# A nanobody against a viral exonuclease domain protein

A valine on one of the target's helices formed a meeting point for the starting nanobody, with side chains from CDR1, CDR3 and the framework gathered against it. The target was an exonuclease domain-containing protein from a viral metagenome. Every structure and verdict here came from computation, and no affinity was measured.

Target sequence: MKVAPRNRIMFFDVETTGLLPHRNENITLQATTVHKFPHILQLSFILFNMVTKRVETHGDFYIKPPPGITVPKIVTEMTGITKELCDSKGVAIEQAMTAFYGAYMNCDTVVSHNLYFDKKMIEVEQFRHNELFALRCPGLLNMFNPVYDDLYKINNFCTMQASIDLCNIEVPRKDGKGTYKKFPKLEELYEHLFSAKPNNLHNSIVDTLVGLRCYLKVRHNIDITDCEFEYLMTSYL

Starting nanobody: QVQLVESGGGLVQAGGSLRLSCAASGFTFSVVTMAWYRQAPGKEREWVAAILPAGDITKYADSVKGRFTISRDNAKNTVYLQMNSLKPEDTAVYYCYVYLGTQYWGQGTQVTVSA

Structure prediction before any mutation:
Amino acid sequence: MKVAPRNRIMFFDVETTGLLPHRNENITLQATTVHKFPHILQLSFILFNMVTKRVETHGDFYIKPPPGITVPKIVTEMTGITKELCDSKGVAIEQAMTAFYGAYMNCDTVVSHNLYFDKKMIEVEQFRHNELFALRCPGLLNMFNPVYDDLYKINNFCTMQASIDLCNIEVPRKDGKGTYKKFPKLEELYEHLFSAKPNNLHNSIVDTLVGLRCYLKVRHNIDITDCEFEYLMTSYL
Amino acid sequence: QVQLVESGGGLVQAGGSLRLSCAASGFTFSVVTMAWYRQAPGKEREWVAAILPAGDITKYADSVKGRFTISRDNAKNTVYLQMNSLKPEDTAVYYCYVYLGTQYWGQGTQVTVSA
Repeated sequence: MKVAPRNRIMFFDVETTGLLPHRNENITLQATTVHKFPHILQLSFILFNMVTKRVETHGDFYIKPPPGITVPKIVTEMTGITKELCDSKGVAIEQAMTAFYGAYMNCDTVVSHNLYFDKKMIEVEQFRHNELFALRCPGLLNMFNPVYDDLYKINNFCTMQASIDLCNIEVPRKDGKGTYKKFPKLEELYEHLFSAKPNNLHNSIVDTLVGLRCYLKVRHNIDITDCEFEYLMTSYL
Repeated sequence: QVQLVESGGGLVQAGGSLRLSCAASGFTFSVVTMAWYRQAPGKEREWVAAILPAGDITKYADSVKGRFTISRDNAKNTVYLQMNSLKPEDTAVYYCYVYLGTQYWGQGTQVTVSA
């Protein structure tokens, strides 16, 4: 199969009911362990055309959680997301995931700040809802599959990993012997690049807009001037 | 539980054939991409072949193209690797593979091709 370049990137971000299990707990994603993983509450993405330098499409979806799933108070305090918000404005998860899949298949590079987390959360929902997705939109079950991505020429990029040396934030080691460079928070990367603090972080559409601006500067030295992008930034920030 | 169980390995003379099978369970087999990898002694695990969900699109590593055929039976949740015109350099442990939020590997089946 021959795949022509799409010349687009997709930046995405999620908000969730909690953190992933700690890597040292050695928990593999299985039917018996999936309940230990959080749920996506908000999924946002922007498809950006690298040739025209324009935003082509975007999505910002609150997701109705399954029955019995609550939004912890700490998550609401950080993000403003409540169960009531998700119940009233949320869509079915397959609707959001189908829209995300459309953008995914139209890009050459999928980008997030801390991609490990956001990618894993997509994969958790693929596993959790595999029968529903198989019925409604089976293609989305193949997103982030390395063999599938290689066949469709889709790459991944993490702005957090790529910016460690650029931000150069040193933190003392806990054993007191030297320092290490920390993973920069999105706001730290943004402030480093633009000498300003972004507002309203921990809302996935805001994080997606801020992150896209960072990505274009860090990876491509592009200063985005697209009017749709500026409209979205003004609307949400 | 996601499980992949390979079978069909063995000892065969150069020029011979083997058919590997991988029985899959614990996920919706018919809608995910499946693959075979192999690992020769002292070498890194390498990709061999992949097959898309409908079975209509296949891809092969250059070293096996024209000699190996990947196929699937979605009713039996099974992926196959038909290996023809085997060479001593095909000697390896062959692994069935699926990616569903993480990498899942079978236990592997040994293929040994004697000169």

Numbering runs sequentially along each chain and follows no antibody scheme. That valine was target V147. Around it, CDR1 reached target N130 and N142, CDR2 lay against target Y148 and L151, and CDR3 hydrogen-bonded to target K120 and E123.

## CDR1 and CDR2 along the target's helices

The first mutant, V to Y at position 31, was predicted to bind much more tightly than the start and became the working design. The valine had rested against target A134, P138 and L141, with its backbone bonded to target N142. Tyrosine kept all but the L141 contact, while binder T28 gained a backbone hydrogen bond to target N130 and packing against N130 and E131. The benefit may therefore have come from how the whole loop sat.

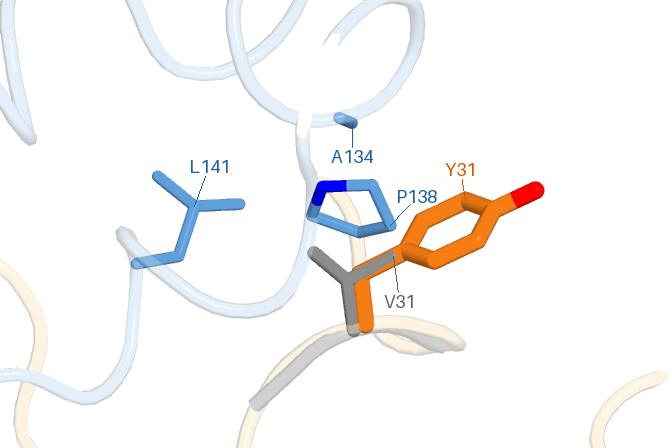
V to Y at position 31 is shown near target A134, P138 and L141, with the old side chain gray, the new one orange and target residues blue. Here and below, any dashes link polar atoms that lie close in one sampled model; the discussion ignores those that don't recur across predictions.

With L to N at position 52, the nanobody was predicted to bind far more weakly than the working design. Leucine had nestled against target Y148, L151 and Y152, whereas the mutant could not be placed reliably. A polar amide was probably a poor match for that greasy, aromatic patch.

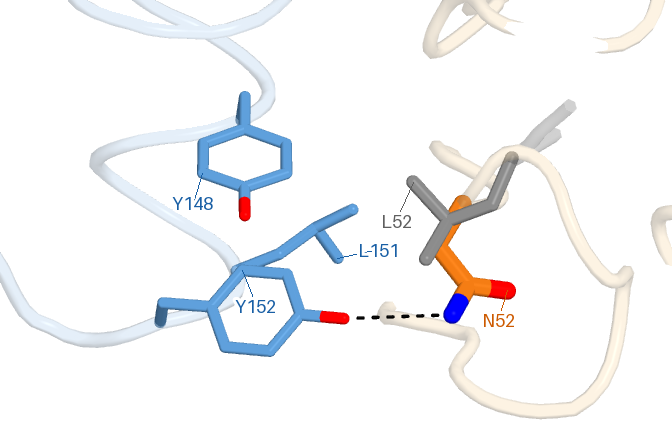
L to N at position 52, beside target Y148, L151 and Y152.

Changing T to P at position 33 weakened predicted binding. Threonine had made both backbone and side-chain hydrogen bonds with target N142, and proline exchanged them for packing against target N145 and V147. Proline has neither a backbone NH nor a hydroxyl, and the new packing apparently did not repay the lost bonds.

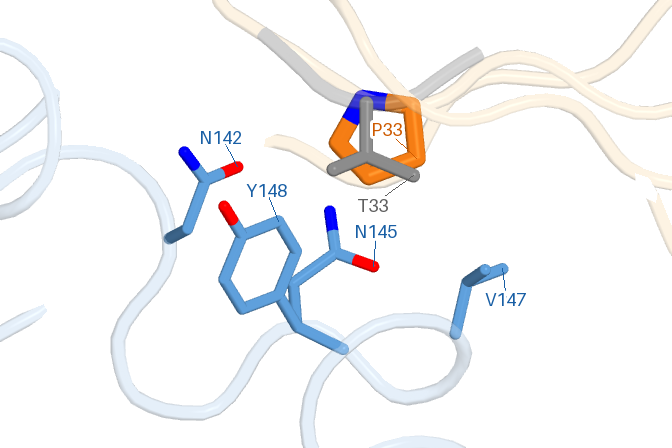
T to P at position 33, with target N142, N145, V147 and Y148.

The mutant carrying Y to L at position 31 was predicted to bind much more weakly. Tyrosine had lain against target A134 and P138, but leucine left no dependable model of the complex. Since the smaller valine had also supported an interface, neither size nor hydrophobicity alone explained this.

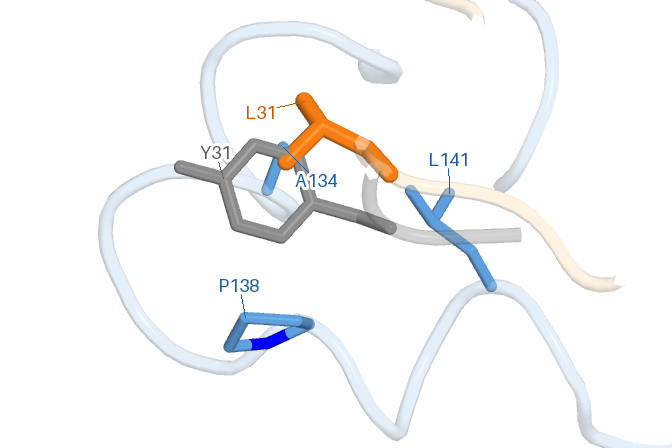
Y to L at position 31, near target A134, P138 and L141.

Trimming A to G at position 35 left predicted binding about the same, and the edit was not kept. Alanine had only grazed target V147, and glycine made no consistent contact. A few contacts rearranged elsewhere, but the methyl group seemed to contribute little.

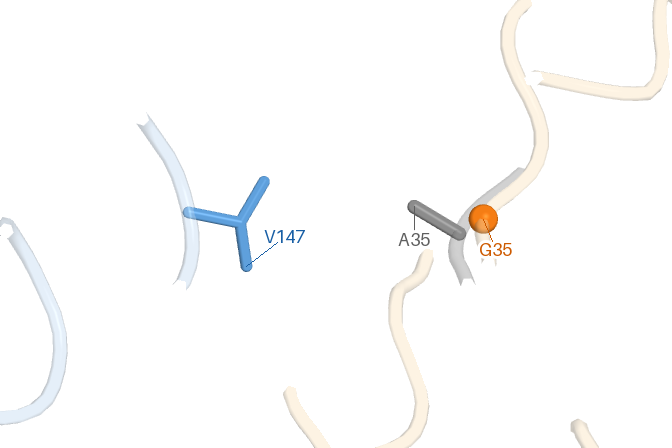
A to G at position 35, opposite target V147.

After I to M at position 57, the nanobody was expected to bind far more weakly. Isoleucine had just brushed target Y152, whereas methionine reached target M1. Meanwhile binder T28 lost its backbone bond to target N130, and binder L100 came away from target Q126 and N130. Those distant losses may have outweighed the new contact.

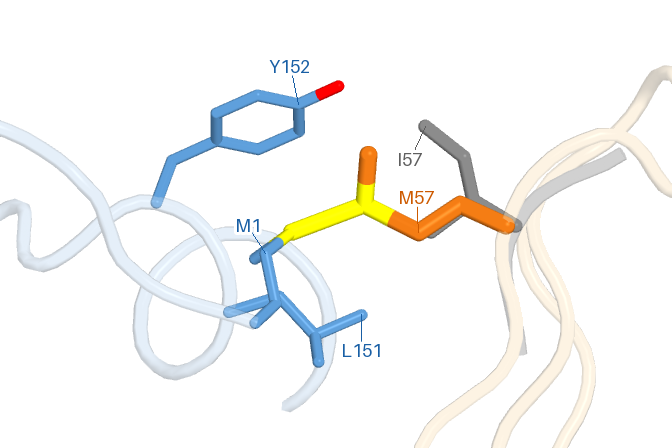
I to M at position 57, with target M1, L151 and Y152.

Enlarging L to W at position 52 gave much weaker predicted binding. The indole packed against target Y148 and hydrogen-bonded to it, but gave up leucine's contacts with target L151 and Y152. Binder T33 and W47 gained contacts nearby, while binder T28 lost its hold on target N130. Accommodating the large ring plausibly cost the fit elsewhere.

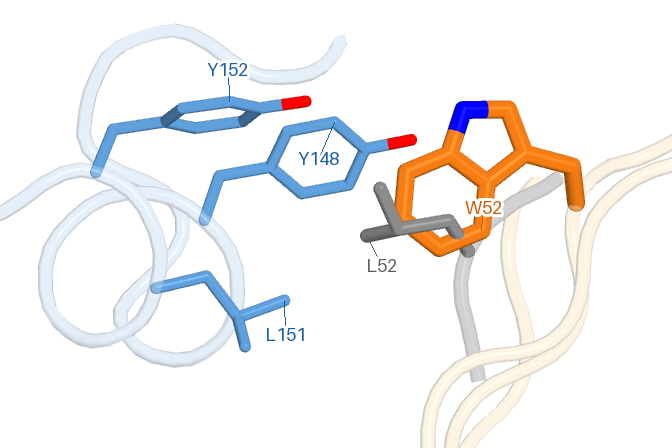
L to W at position 52, beside target Y148, L151 and Y152.

## Around target E123 and N142

The edit Y to F at position 99 produced a mutant predicted to bind more weakly. This CDR3 ring still lay against target E123, F144, N145 and P146, but the hydrogen bond to E123 was gone, as was the backbone bond between binder T28 and target N130. With the ring's packing preserved, the likeliest cause was the missing hydroxyl, a good donor for a carboxylate.

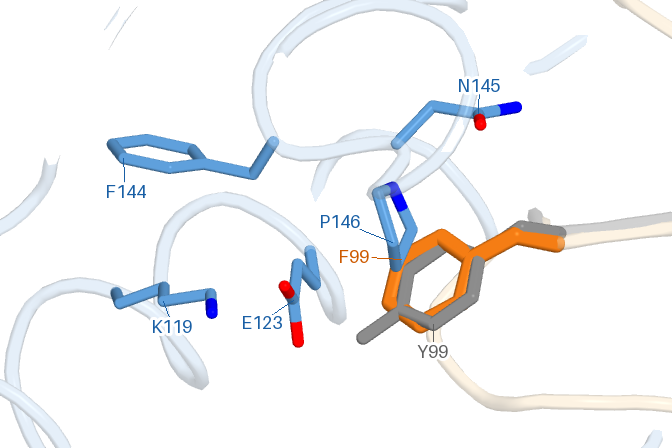
Y to F at position 99, among target K119, E123, F144, N145 and P146.

Predicted binding also weakened with P to A at position 53. Proline had made only glancing contact with target N142, and alanine skimmed both P138 and N142. Farther off, hydrogen bonds disappeared between binder Q1 and target Q30 and T32, and between binder T28 and target N130. Proline may have helped by holding CDR2 in shape, though the local contacts did not settle this.

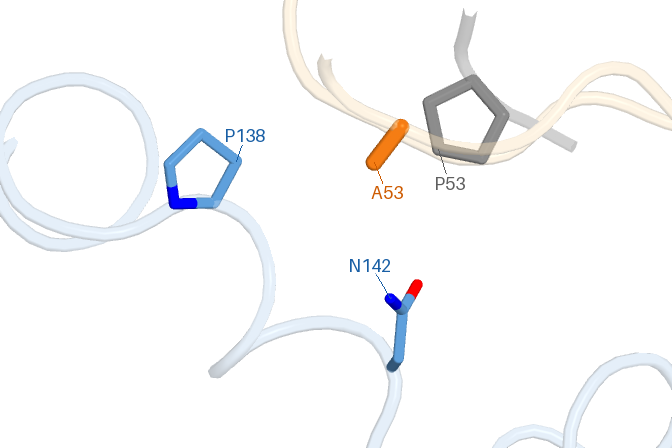
P to A at position 53, near target P138 and N142.

With G to H at position 101, the nanobody was predicted to bind much more weakly. Glycine had made a backbone hydrogen bond to target K120, and the histidine mutant found no trustworthy placement. A rigid, polar ring may have fitted poorly at this point in CDR3.

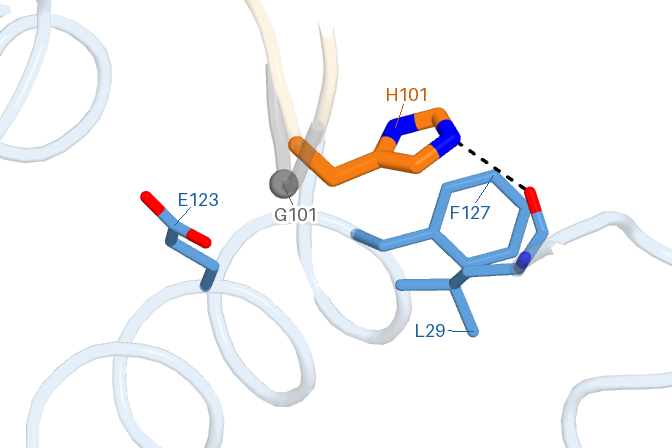
G to H at position 101, with target L29, E123 and F127.

Swapping T to N at position 33 greatly weakened predicted binding. Threonine's hydrogen bonds with target N142 gave way to a complex too uncertain to interpret. Asparagine can also donate and accept such bonds, so this result and the proline mutant suggested that threonine's particular geometry mattered.

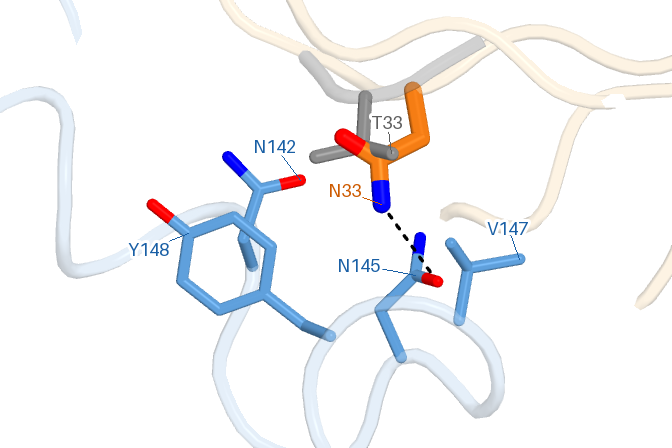
T to N at position 33, with target N142, N145, V147 and Y148.

## The CDR3 flank and the CDR2 patch

The mutant with L to Y at position 100 was expected to bind far more weakly. Leucine had leaned on target Q126, F127 and N130. Tyrosine lost Q126 and formed a hydrogen bond to N130, while binder T28 lost its own bonds to that asparagine. The new hydroxyl may have competed with CDR1 for the same partner.

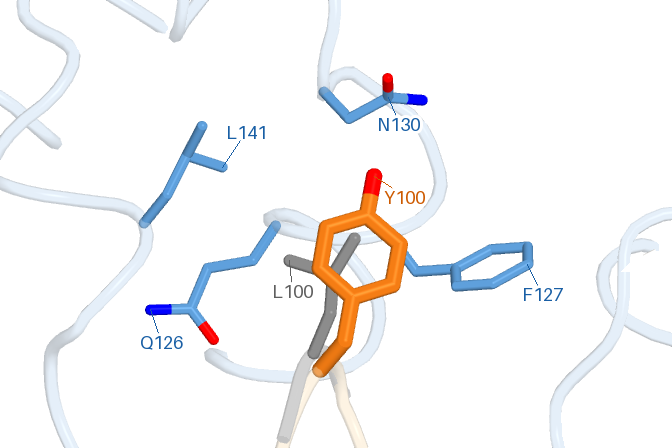
L to Y at position 100, among target Q126, F127, N130 and L141.

Much weaker binding was also predicted for Y to I at position 104. Tyrosine had hydrogen-bonded to the backbone of target L29, and the mutant had no reliable docked position. Isoleucine has neither the reach nor the hydroxyl of tyrosine, which could account for the loss.

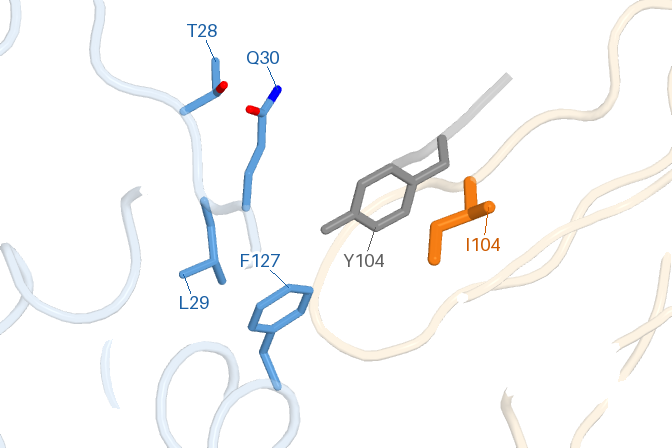
Y to I at position 104, near target T28, L29, Q30 and F127.

Changing L to I at position 52 gave a nanobody predicted to bind much more weakly. Leucine's packing against target Y148, L151 and Y152 dwindled to faint contact with L151 and Y152, and binder L100 left target Q126 and N130. Isoleucine is similarly hydrophobic but branches closer to the backbone, so the patch appeared to select for shape as well as chemistry.

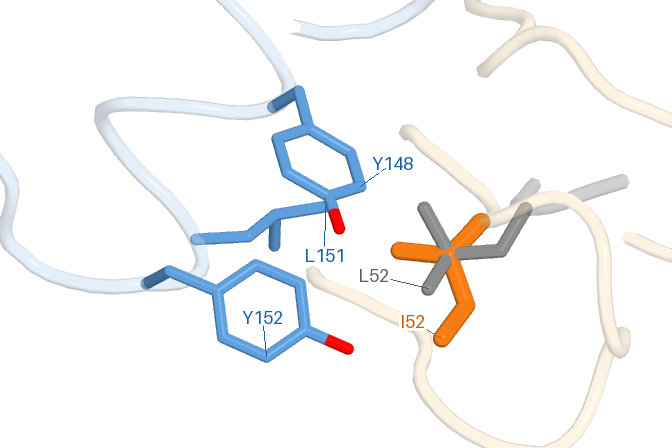
L to I at position 52, beside target Y148, L151 and Y152.

## CDR3 beside target K120

The mutant with G to L at position 101 was predicted to bind more tightly, and the edit joined Y31 in the working design. Leucine kept the backbone bond to target K120 and added packing against target L29, F37, K120 and E123. Unlike histidine, it probably suited a surface made of hydrophobic residues and the aliphatic stems of charged ones.

The pose shifted too, so the gain may not have been purely local. Binder Q1 let go of target Q30 and T32, and binder G26 formed a backbone bond to Q30. Binder Y31 now met target F127 and made a backbone bond to target N130.

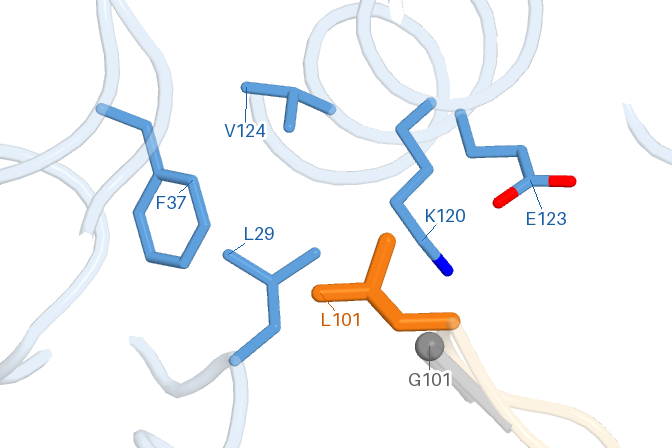
G to L at position 101, with the old binder laid onto the new pose, among target L29, F37, K120, E123 and V124.

Against this working design, L to D at position 101 made predicted binding far weaker. Leucine's packing gave way to a complex that could not be modelled with confidence. Although target K120 offered a positive charge, a carboxylate here would probably have been partly buried by target L29 and F37 and repelled by target E123.

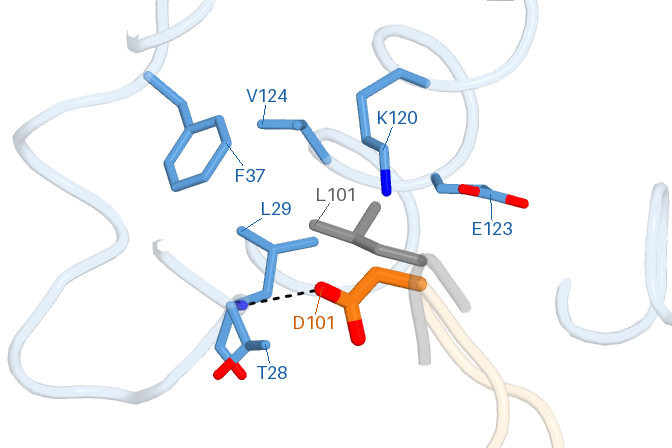
L to D at position 101, among target T28, L29, F37, K120, E123 and V124.

## The whole interface

The best design carried V to Y at position 31 and G to L at position 101. It was predicted to bind much more tightly than the start, and its interface was modelled with confidence.

Final nanobody: QVQLVESGGGLVQAGGSLRLSCAASGFTFSYVTMAWYRQAPGKEREWVAAILPAGDITKYADSVKGRFTISRDNAKNTVYLQMNSLKPEDTAVYYCYVYLLTQYWGQGTQVTVSA

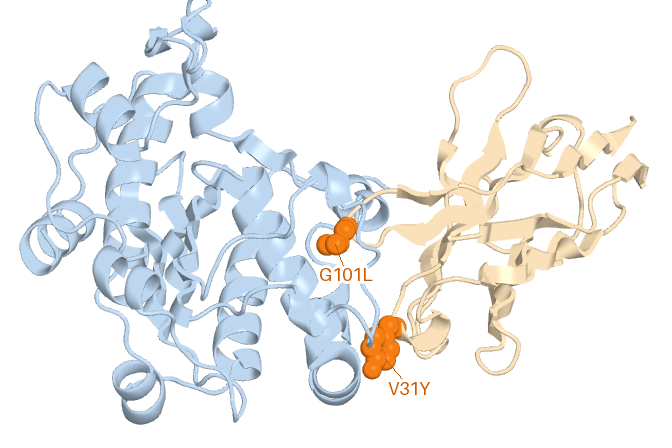
The whole final complex, with the target pale blue, the binder pale orange and the edited side chains Y31 and L101 as orange spheres.

In CDR3, the predictions favored an aliphatic side chain at binder position 101, against target L29 and F37, and a tyrosine at 99 to donate a hydrogen bond to target E123. They also favored tyrosine at binder position 31, which ended beside target F127, N130 and E131, and leucine at 52, against target Y148. Binder Y37, W47 and Y97 surrounded target V147 with aromatic rings, although none was tested by an edit.

Before the pose shifted, the predictions also favored keeping binder T33, P53, I57, L100 and Y104, while position 35 tolerated glycine. They argued against histidine or aspartate at 101, leucine at 31, and a polar, bulkier or differently branched residue at 52. A new hydrogen bond was no guarantee of improvement when established ones were lost, and the modelled target preferred well-shaped packing with the bonds to its K120 and E123 left intact.